Antibody variants against a NifU C-terminal domain protein

This site asks an antibody to cover nonpolar side chains while accommodating the charges around them. The target, a NIF system FeS cluster assembly NifU C-terminal domain-containing protein, presents methionine and leucine on a helix that also carries glutamate and lysines, and a loop phenylalanine near an arginine and several acids. All structures here are predicted, and each outcome is computed from the modelled interface rather than measured.

Target sequence: MNAPASSRTSSHDARAQRLERIREVVDARVRPDLNADGGDVEVVGIDEDDIVQIRLLGACQGCVSSVHTTTMLVEKAVKAEVPEVRFLEAIP

Starting antibody Fv: VH: QVQLQQSGPRLVRPSQTLSLTCAISGDSGALRKDPWSWIRQSPSRGLEWLGRTYAGSRWRNDYAVSVKSRITVNPDTSRNQFTLQLNSVTPEDTALYYCARFGGLVPDDAIWGQGTLVTVSS VL: QSALTQPASVSGSPGQSITISCTGTSSDVRDLDFVSWYQQHPDKAPKVLLYEVSKRASGVSSRFSGSKSGNTASLTISGLQAEDQADYHCSSPGSDDYAVFGGGTKLTVL

The two are predicted to dock like this:
């Protein structure tokens, strides 16, 4: 059973706008540093609870001492510009 | 103001399952808002993070390598609580167990339960 | 052995400054940008003092400060007071575990 169209559409639009903002932040503030170390990051999506899924790519999987540390660096940058985000999770 | 209240047996026999409950009060939606963890403390190993549960499109868990074959952390949104289940315990599992809101970027919003000393003994 | 090594104990007199170290000693913990420090009095849960190396948690005295150099993080307590007598723990994210804790340091105020 779907939620009421007007309520879910408004909430869905807000999440899509947050996702676009998050991608802009990651491209500007995070990706250059990861690329310098031979890594990369993909912003996979944002869910109904404003939890953001990312995927760490390239040397980030092998050269970074901790997936959690790199995820925290991305989270710090994202939450500084998009405070509605609750936290990030890295997925395979 | 969120508060955590722990419950569960304090004596567990070897090979049995250790089960603890952490009830959250002060915000009925709190369980979905943050990651929630179990952490234990013993004189020989100090503080050990055991695992966490958190909501996304579906509930997820992360478990410490040392216990991941034996641990389950379950949320219960209807009771606003989460549980620890640790199977096949040995005396090495004797410890003070804490539940906590622990897993955010800014840990000064961390909230710890009162602690439950669990003894594993014959 | 912990991936984060702390001295077992330190001591100081009221008014002095003391420093507690936390050293990453394995491939599991090499980047200490997200080190946190916790104070634990007897029979109490740990309480966060610092996070992200040097940021103080709300309500924490400026007598508590943090730094890092290389793979060692440090907690410094200036103007030591009797109530600072407690156990102190560092933590950091690990490669596999969300959090790894040091073994703890007992601070005695003489």
């Amino acid at each position: 059973m779907n939620a009421p169209a007007s309520s879910r559409t408004s909430s869905h639009d807000a999440r899509a706008q947050r996702l676009e903002r998050i991608r802009e932040v990651v491209d500007a503030r995070v990706r250059p540093d990861l690329n310098a170390d031979g890594g990369d990051v993909e912003v996979v999506g944002i869910d109904e609870d404003d939890i953001v899924q990312i995927r760490l790519l390239g040397a980030c999987q092998g050269c970074v001492s901790s997936v959690h540390t790199t995820t925290m660096l991305v989270e710090k940058a994202v939450k500084a510009e998009v405070p509605e985000v609750r936290f990030l999770e890295a997925i395979p | 103001q969120v508060q955590l209240q722990q419950s569960g047996p304090r004596l567990v026999r070897p090979s049995q399952t250790l089960s603890l409950t952490c009830a959250i009060s002060g915000d009925s939606g709190a369980l979905r808002k943050d990651p929630w963890s179990w952490i234990r403390q013993s004189p020989s190993r100090g503080l050990e993070w055991l695992g966490r549960t958190y909501a996304g499109s579906r509930w997820r868990n992360d478990y410490a390598v040392s216990v991941k074959s034996r641990i389950t952390v379950n949320p219960d949104t209807s009771r606003n609580q989460f549980t620890l289940q640790l199977n096949s315990v040995t005396p090495e599992d004797t410890a003070l167990y804490y539940c906590a809101r622990f897993g955010g970027l800014v840990p000064d919003d961390a909230i710890w339960g009162q602690g439950t000393l669990v003894t594993v003994s014959s | 052995q912990s991936a984060l090594t702390q001295p077992a104990s330190v001591s100081g007199s009221p008014g002095q400054s003391i420093t507690i170290s936390c050293t990453g000693t394995s491939s599991d913990v090499r980047d200490l940008d997200f080190v946190s420090w916790y104070q634990q009095h007897p029979d109490k849960a740990p309480k966060v003092l610092l996070y992200e190396v040097s940021k103080r948690a709300s309500g924490v005295s400026s007598r508590f400060s943090g730094s890092k150099s290389g793979n060692t993080a440090s907690l410094t307590i200036s103007g030591l007071q009797a109530e600072d007598q407690a156990d102190y723990h560092c933590s950091s994210p690990g490669s596999d575990d969300y959090a790894v804790f040091g073994g703890g340091t007992k601070l005695t105020v003489l």

Antibody residues are marked VH or VL and numbered sequentially along each chain; unmarked residues belong to the target. At the start, VL F34, VL P93, VL Y98 and VH L105 lie against the helical stretch from H68 to K76, and VL E52 pairs with K76. VH P35 and VH Y54 rest on F87, flanked by salt bridges from VH R32 to D49 and from VH R60 to E89. Each design is made from the running best, initially this Fv, and compared with it.

The first design carries VL F34E, and computed binding goes down sharply. The phenylalanine in CDR-L1 lies across T69, M72 and L73, a largely nonpolar patch of the helix. The glutamate variant has no reliable pose, so its contacts are unknown, but a carboxylate is costly to take out of water and probably finds little here to repay that cost.

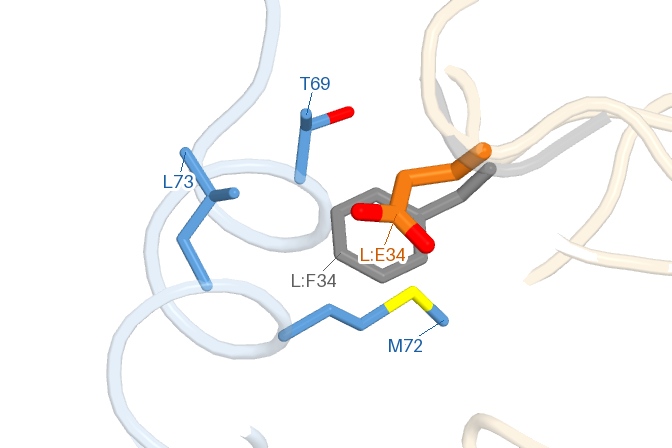
VL F34E laid onto the earlier pose beside T69, M72 and L73, with the old side chain gray, the new one orange and target residues blue. The close-ups each come from a single predicted structure, whose polar contacts are dashed; the text goes by what most predictions agree on, which may be fewer bonds.

VH P35I/V106P ranks better and becomes the running best. Isoleucine takes over the contact with F87, while neither residue at VH 106 touches the target consistently. The VH L105 backbone gains a hydrogen bond to K79, though VH R32 loses D49 and VH Y54 loses E89. Fuller coverage of F87 or a stiffer CDR-H3 could each help, and this design cannot separate them.

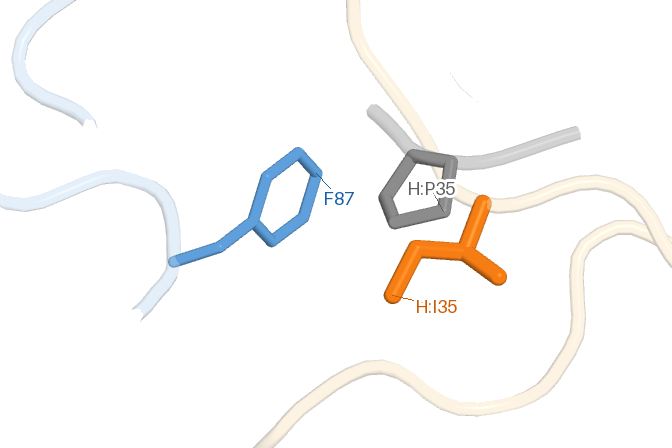
VH P35I beside target F87.

With VH L105N, computed binding goes up, and the swap is carried forward. Leucine lies against M72 and E75, with its backbone bonded to K79. Asparagine keeps those contacts and adds hydrogen bonds to E75 and the M72 backbone, suggesting that an amide of similar size suits this partly polar spot. The VH R32 bridge to D49 and the VH Y54 contact with E89 also return.

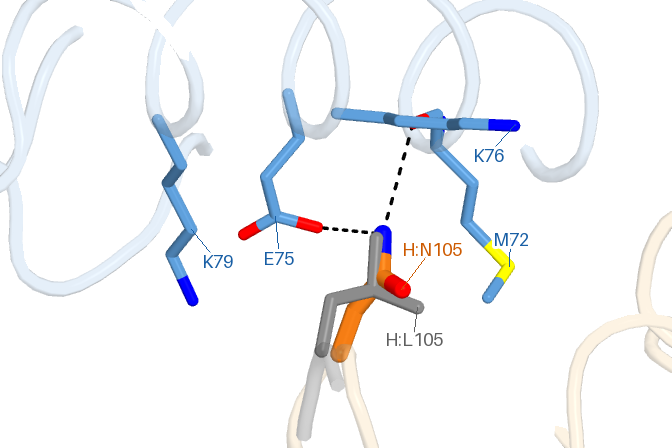
VH L105N with target M72, E75, K76 and K79.

The VH I35V design ranks worse, so isoleucine stays. Valine still reaches F87, but VH R32 loses its bridge to D49, and VH K33 no longer rests on R86 or bonds to it through the backbone. Being a carbon shorter, valine may support this stretch of CDR-H1 less well against the target loop.

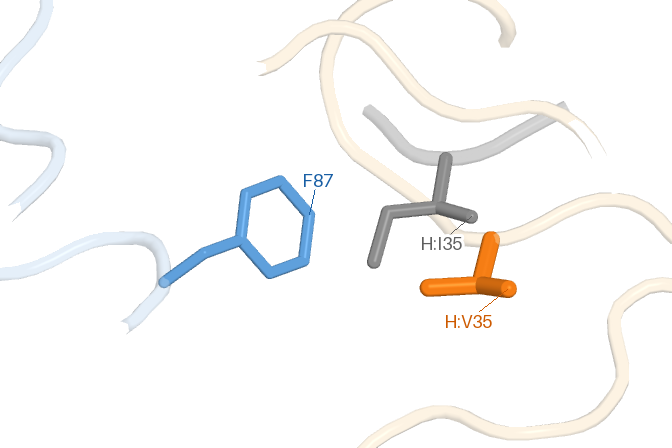
VH I35V next to target F87.

Computed binding falls steeply for VH I35E/VL Y98L. In the running best these positions contact F87 and H68 respectively, whereas the variant cannot be placed on the target with confidence. A charge against the F87 ring is a plausible cause, but both swaps arrive together and neither can be blamed alone.

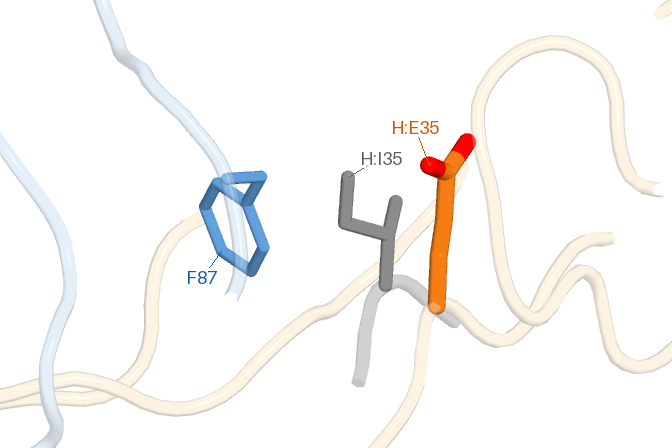
The VH I35E swap and target F87.

VL Y98H ranks about the same and is not carried forward. Histidine lies against H68 as the CDR-L3 tyrosine does, so a smaller, more polar ring appears sufficient. Hydrogen bonds form elsewhere, from the VH R32 backbone to R86 and from VL D31 to S65, without lifting the ranking.

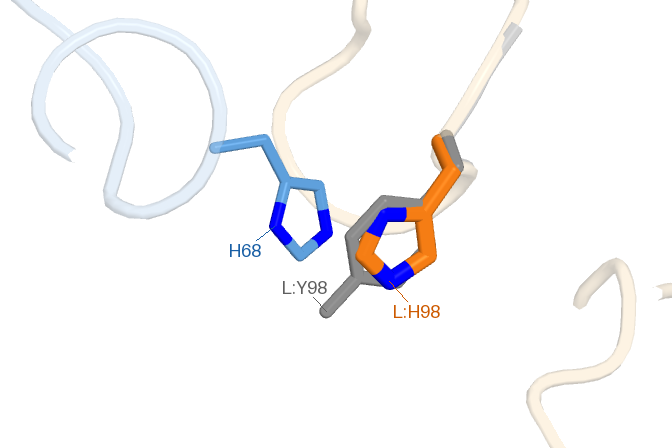
VL Y98H beside target H68.

VL Y98F leaves computed binding essentially level, and tyrosine remains. Phenylalanine removes only the hydroxyl and preserves the contact with H68, with no other contacts changing. The hydroxyl therefore seems to contribute little in this pose.

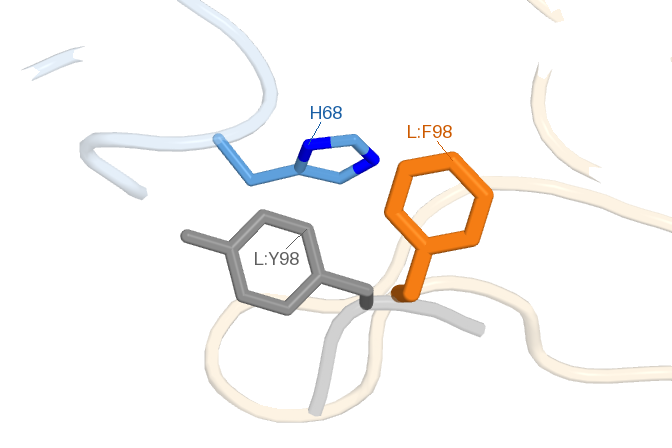
VL Y98F with target H68.

The design with VL P93L ranks worse. Proline in CDR-L3 touches M72, and leucine extends that contact to H68 and T69. At the same time, VH N105 loses its hydrogen bonds to E75 and the M72 backbone, along with its packing against E75. Both CDR3 loops meet M72, so extra bulk on one side may unsettle the other.

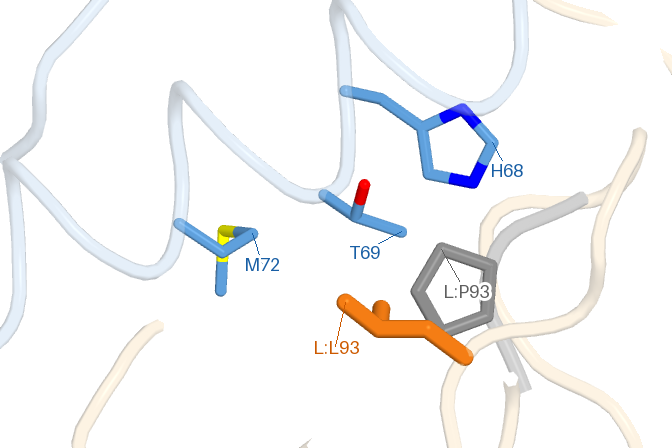
VL P93L with target H68, T69 and M72.

VH G56Q ranks far worse. The glycine in CDR-H2 only grazes D47 and I51, and the glutamine variant yields no trustworthy pose from which to read contacts. There may be no room for a side chain so close to the target's strands, or the loop may need a backbone shape that glycine adopts more easily.

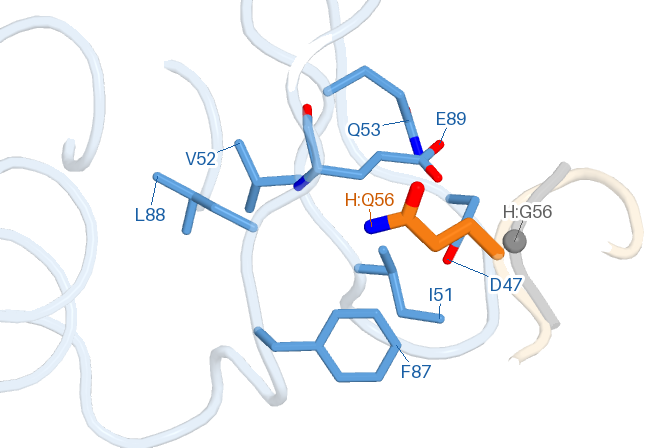
VH G56Q laid onto the earlier pose, with target residues including D47, I51, Q53, F87 and E89.

With VH K33R, computed binding holds steady, and the running best keeps its lysine. Both residues lie against R86 and hydrogen bond to it through the backbone, an interaction that needs no particular side chain. Arginine brings its positive charge close to that of R86, with no evident net penalty.

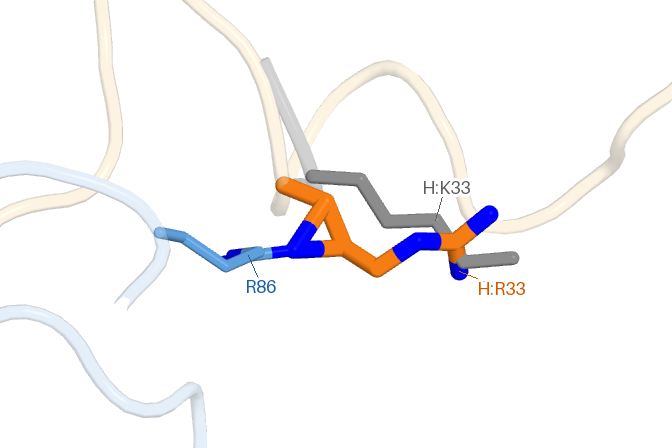
VH K33R beside target R86.

VL P93I sends computed binding down sharply. Isoleucine keeps the proline's contact with M72 and adds H68, but VH N105 loses its packing on M72 and its bond to that residue's backbone, and VH R32 parts from D49. As with leucine, a local gain accompanies losses in CDR-H3. Branching next to the backbone may make isoleucine the harder of the two to accommodate.

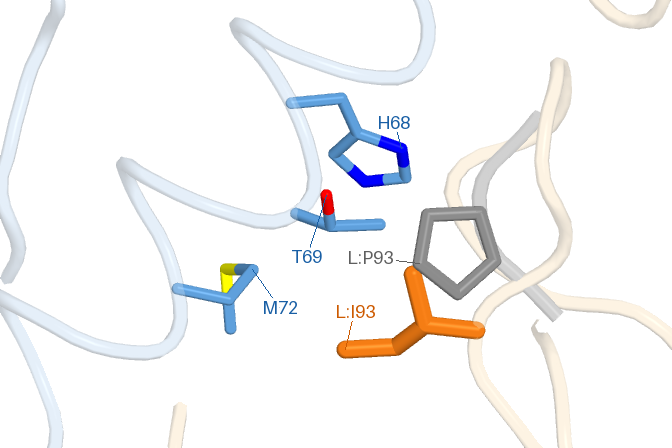
VL P93I with target H68, T69 and M72.

The VH P106M design ranks roughly level with the running best and is set aside. Proline only brushes K79, whereas methionine settles against M72. VH N105 gains a hydrogen bond to the L88 backbone but gives up those to M72 and K79, the VH R32 bridge to D49 breaks, and VH R101 comes near the similarly charged R86. The gains and losses appear to cancel.

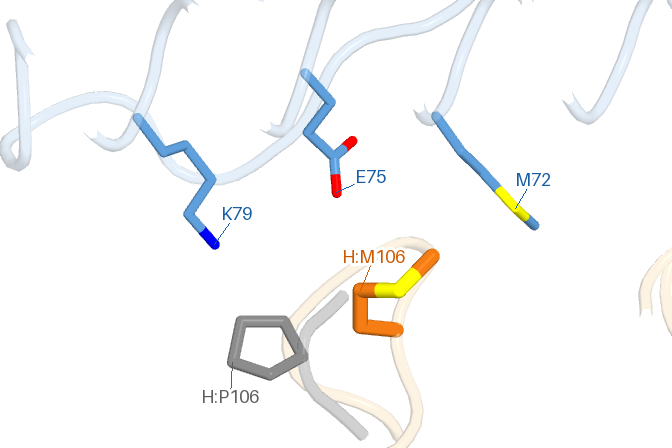
VH P106M with target M72, E75 and K79.

VL Y98M makes no appreciable difference to computed binding, so tyrosine is retained. Methionine maintains the packing against H68 and adds a backbone hydrogen bond to it. Taken with histidine and phenylalanine, this suggests that the position accepts varied side chains and does not require a ring.

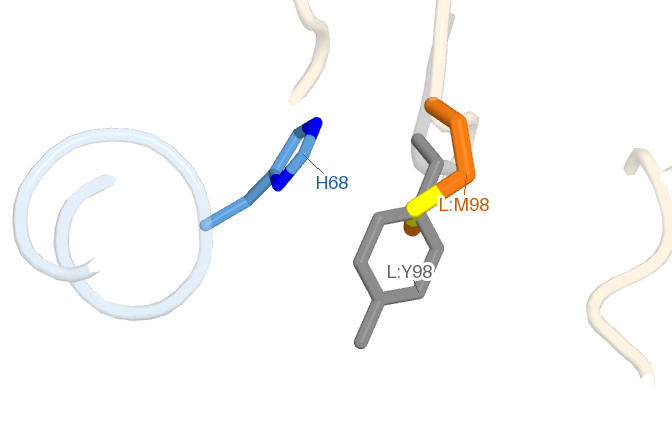
VL Y98M next to target H68.

VH I35W ranks better and becomes the running best. Tryptophan contacts F87 as isoleucine does, but the antibody shifts on the target. VH Y54 now lies against I51 and hydrogen bonds to D49 and R86, while VH R32 and VH K33 let go of D49 and R86 respectively. The broad indole ring may cover F87 more fully and favor a pose in which CDR-H2 takes over these partners from CDR-H1.

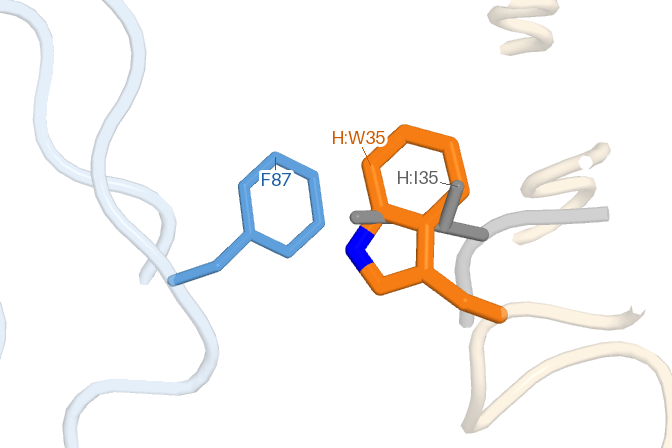
VH I35W beside target F87.

For VH Y54L/VL G94T, computed binding goes down by a wide margin. Leucine keeps F87 but loses the tyrosine's packing on I51 and R86 and its hydrogen bonds to D49 and R86. Threonine makes a backbone hydrogen bond to H68, where glycine only skims S66 and H68. Nearby, VH R58 loses D47, VH R60 pairs with D47 and D49, and the VH K33 backbone regains R86. Losing the tyrosine's ring and hydroxyl seems the likelier cause, although the paired swaps leave that unproven.

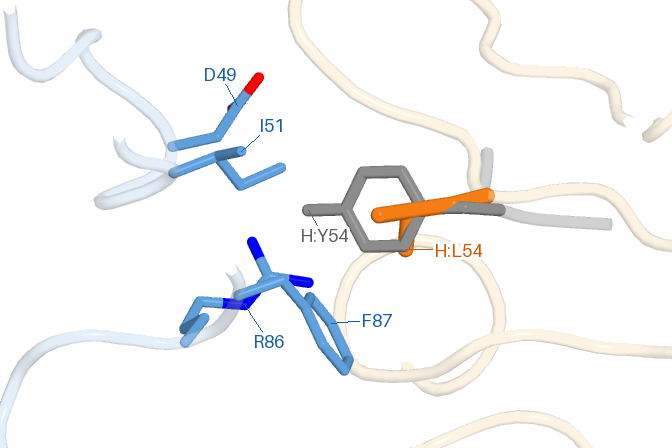
VH Y54L with target D49, I51, R86 and F87.

VH P106V, which restores the starting residue, ranks worse. Neither side chain has a persistent target contact, yet with valine the VH N105 backbone loses its hydrogen bond to K79, VL R30 its salt bridge to D37, and VL D31 its hydrogen bond to T69. This isolates a benefit of proline in the current background, probably through its restraint of the CDR-H3 backbone.

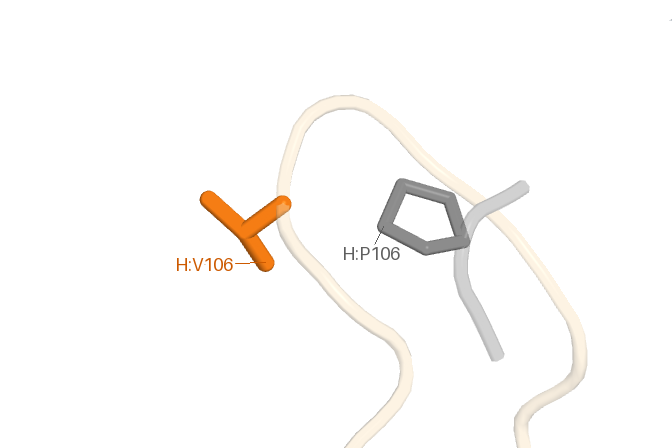
VH P106V with the old binder laid onto the new pose and no target residue close enough to draw.

Computed binding goes down with VL F34D. Phenylalanine spans T69, M72, L73 and K76, while the short, charged aspartate makes no lasting contact, and the pose moves. VH S57 exchanges its contact with E48 for a hydrogen bond to D47, and VH R58 settles on I51 and F87, but VH R60 loses E89 and VH N105 loses K79. As with glutamate, the likely cost is leaving the helix's nonpolar patch without its aromatic cover.

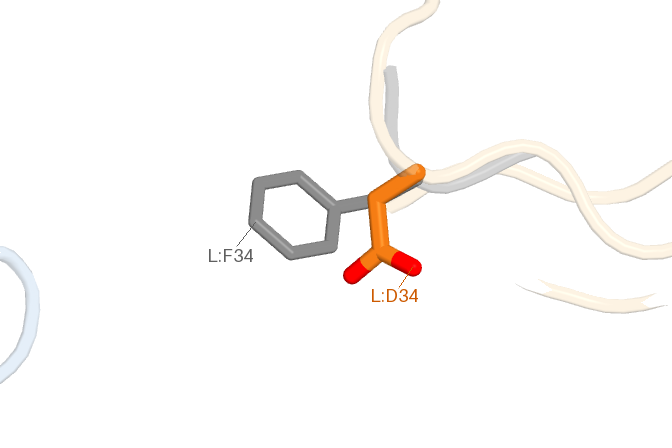
VL F34D with the old binder laid onto the new pose and no target residue within drawing range.

The best design overall is VH P35W/L105N/V106P, with VL unchanged. It ranks far better than the start, and its interface is predicted with confidence.

Final antibody Fv: VH: QVQLQQSGPRLVRPSQTLSLTCAISGDSGALRKDWWSWIRQSPSRGLEWLGRTYAGSRWRNDYAVSVKSRITVNPDTSRNQFTLQLNSVTPEDTALYYCARFGGNPPDDAIWGQGTLVTVSS VL: QSALTQPASVSGSPGQSITISCTGTSSDVRDLDFVSWYQQHPDKAPKVLLYEVSKRASGVSSRFSGSKSGNTASLTISGLQAEDQADYHCSSPGSDDYAVFGGGTKLTVL

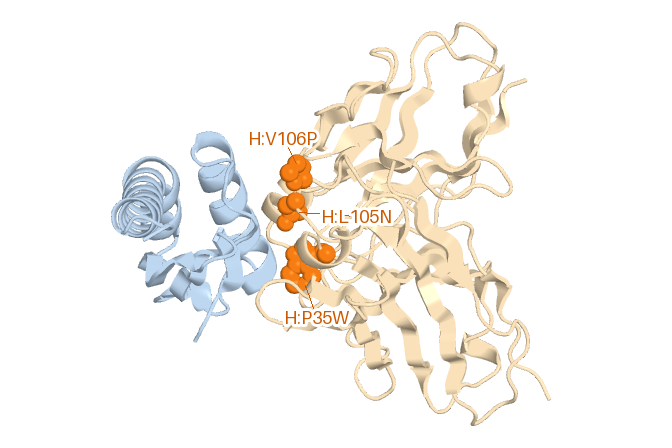
The whole final complex, with the target pale blue, the binder pale orange and side chains that differ from the start as orange spheres.

The predictions favor a binder that covers both nonpolar patches with aromatic side chains. On the helix, that means VL F34 across T69, M72, L73 and K76. At F87, it means a large nonpolar residue at VH 35, where tryptophan ranks above isoleucine and isoleucine above valine, probably aided by the ring and hydroxyl of VH Y54. Complementary charges surround these patches in the final model: VH R58 with D47 and E89, VH R60 with E89, VL R30 with D37, and VL E52 with K76. No swap tests those pairs directly.

In CDR-H3, the predictions prefer asparagine to leucine at VH 105, although only its backbone bond to K79 persists in the final pose. They prefer proline to valine at VH 106, with methionine matching proline in an earlier background. VL 98 tolerates histidine, phenylalanine or methionine against H68, and VH 33 accepts arginine. The swaps to avoid are acids at VL 34 and possibly VH 35, bulky branched replacements for VL P93, and a long side chain at VH G56. Added contacts alone do not reliably raise computed binding, and the favored designs cover the nonpolar patches while keeping the glycine and prolines that appear to let neighboring loops fit.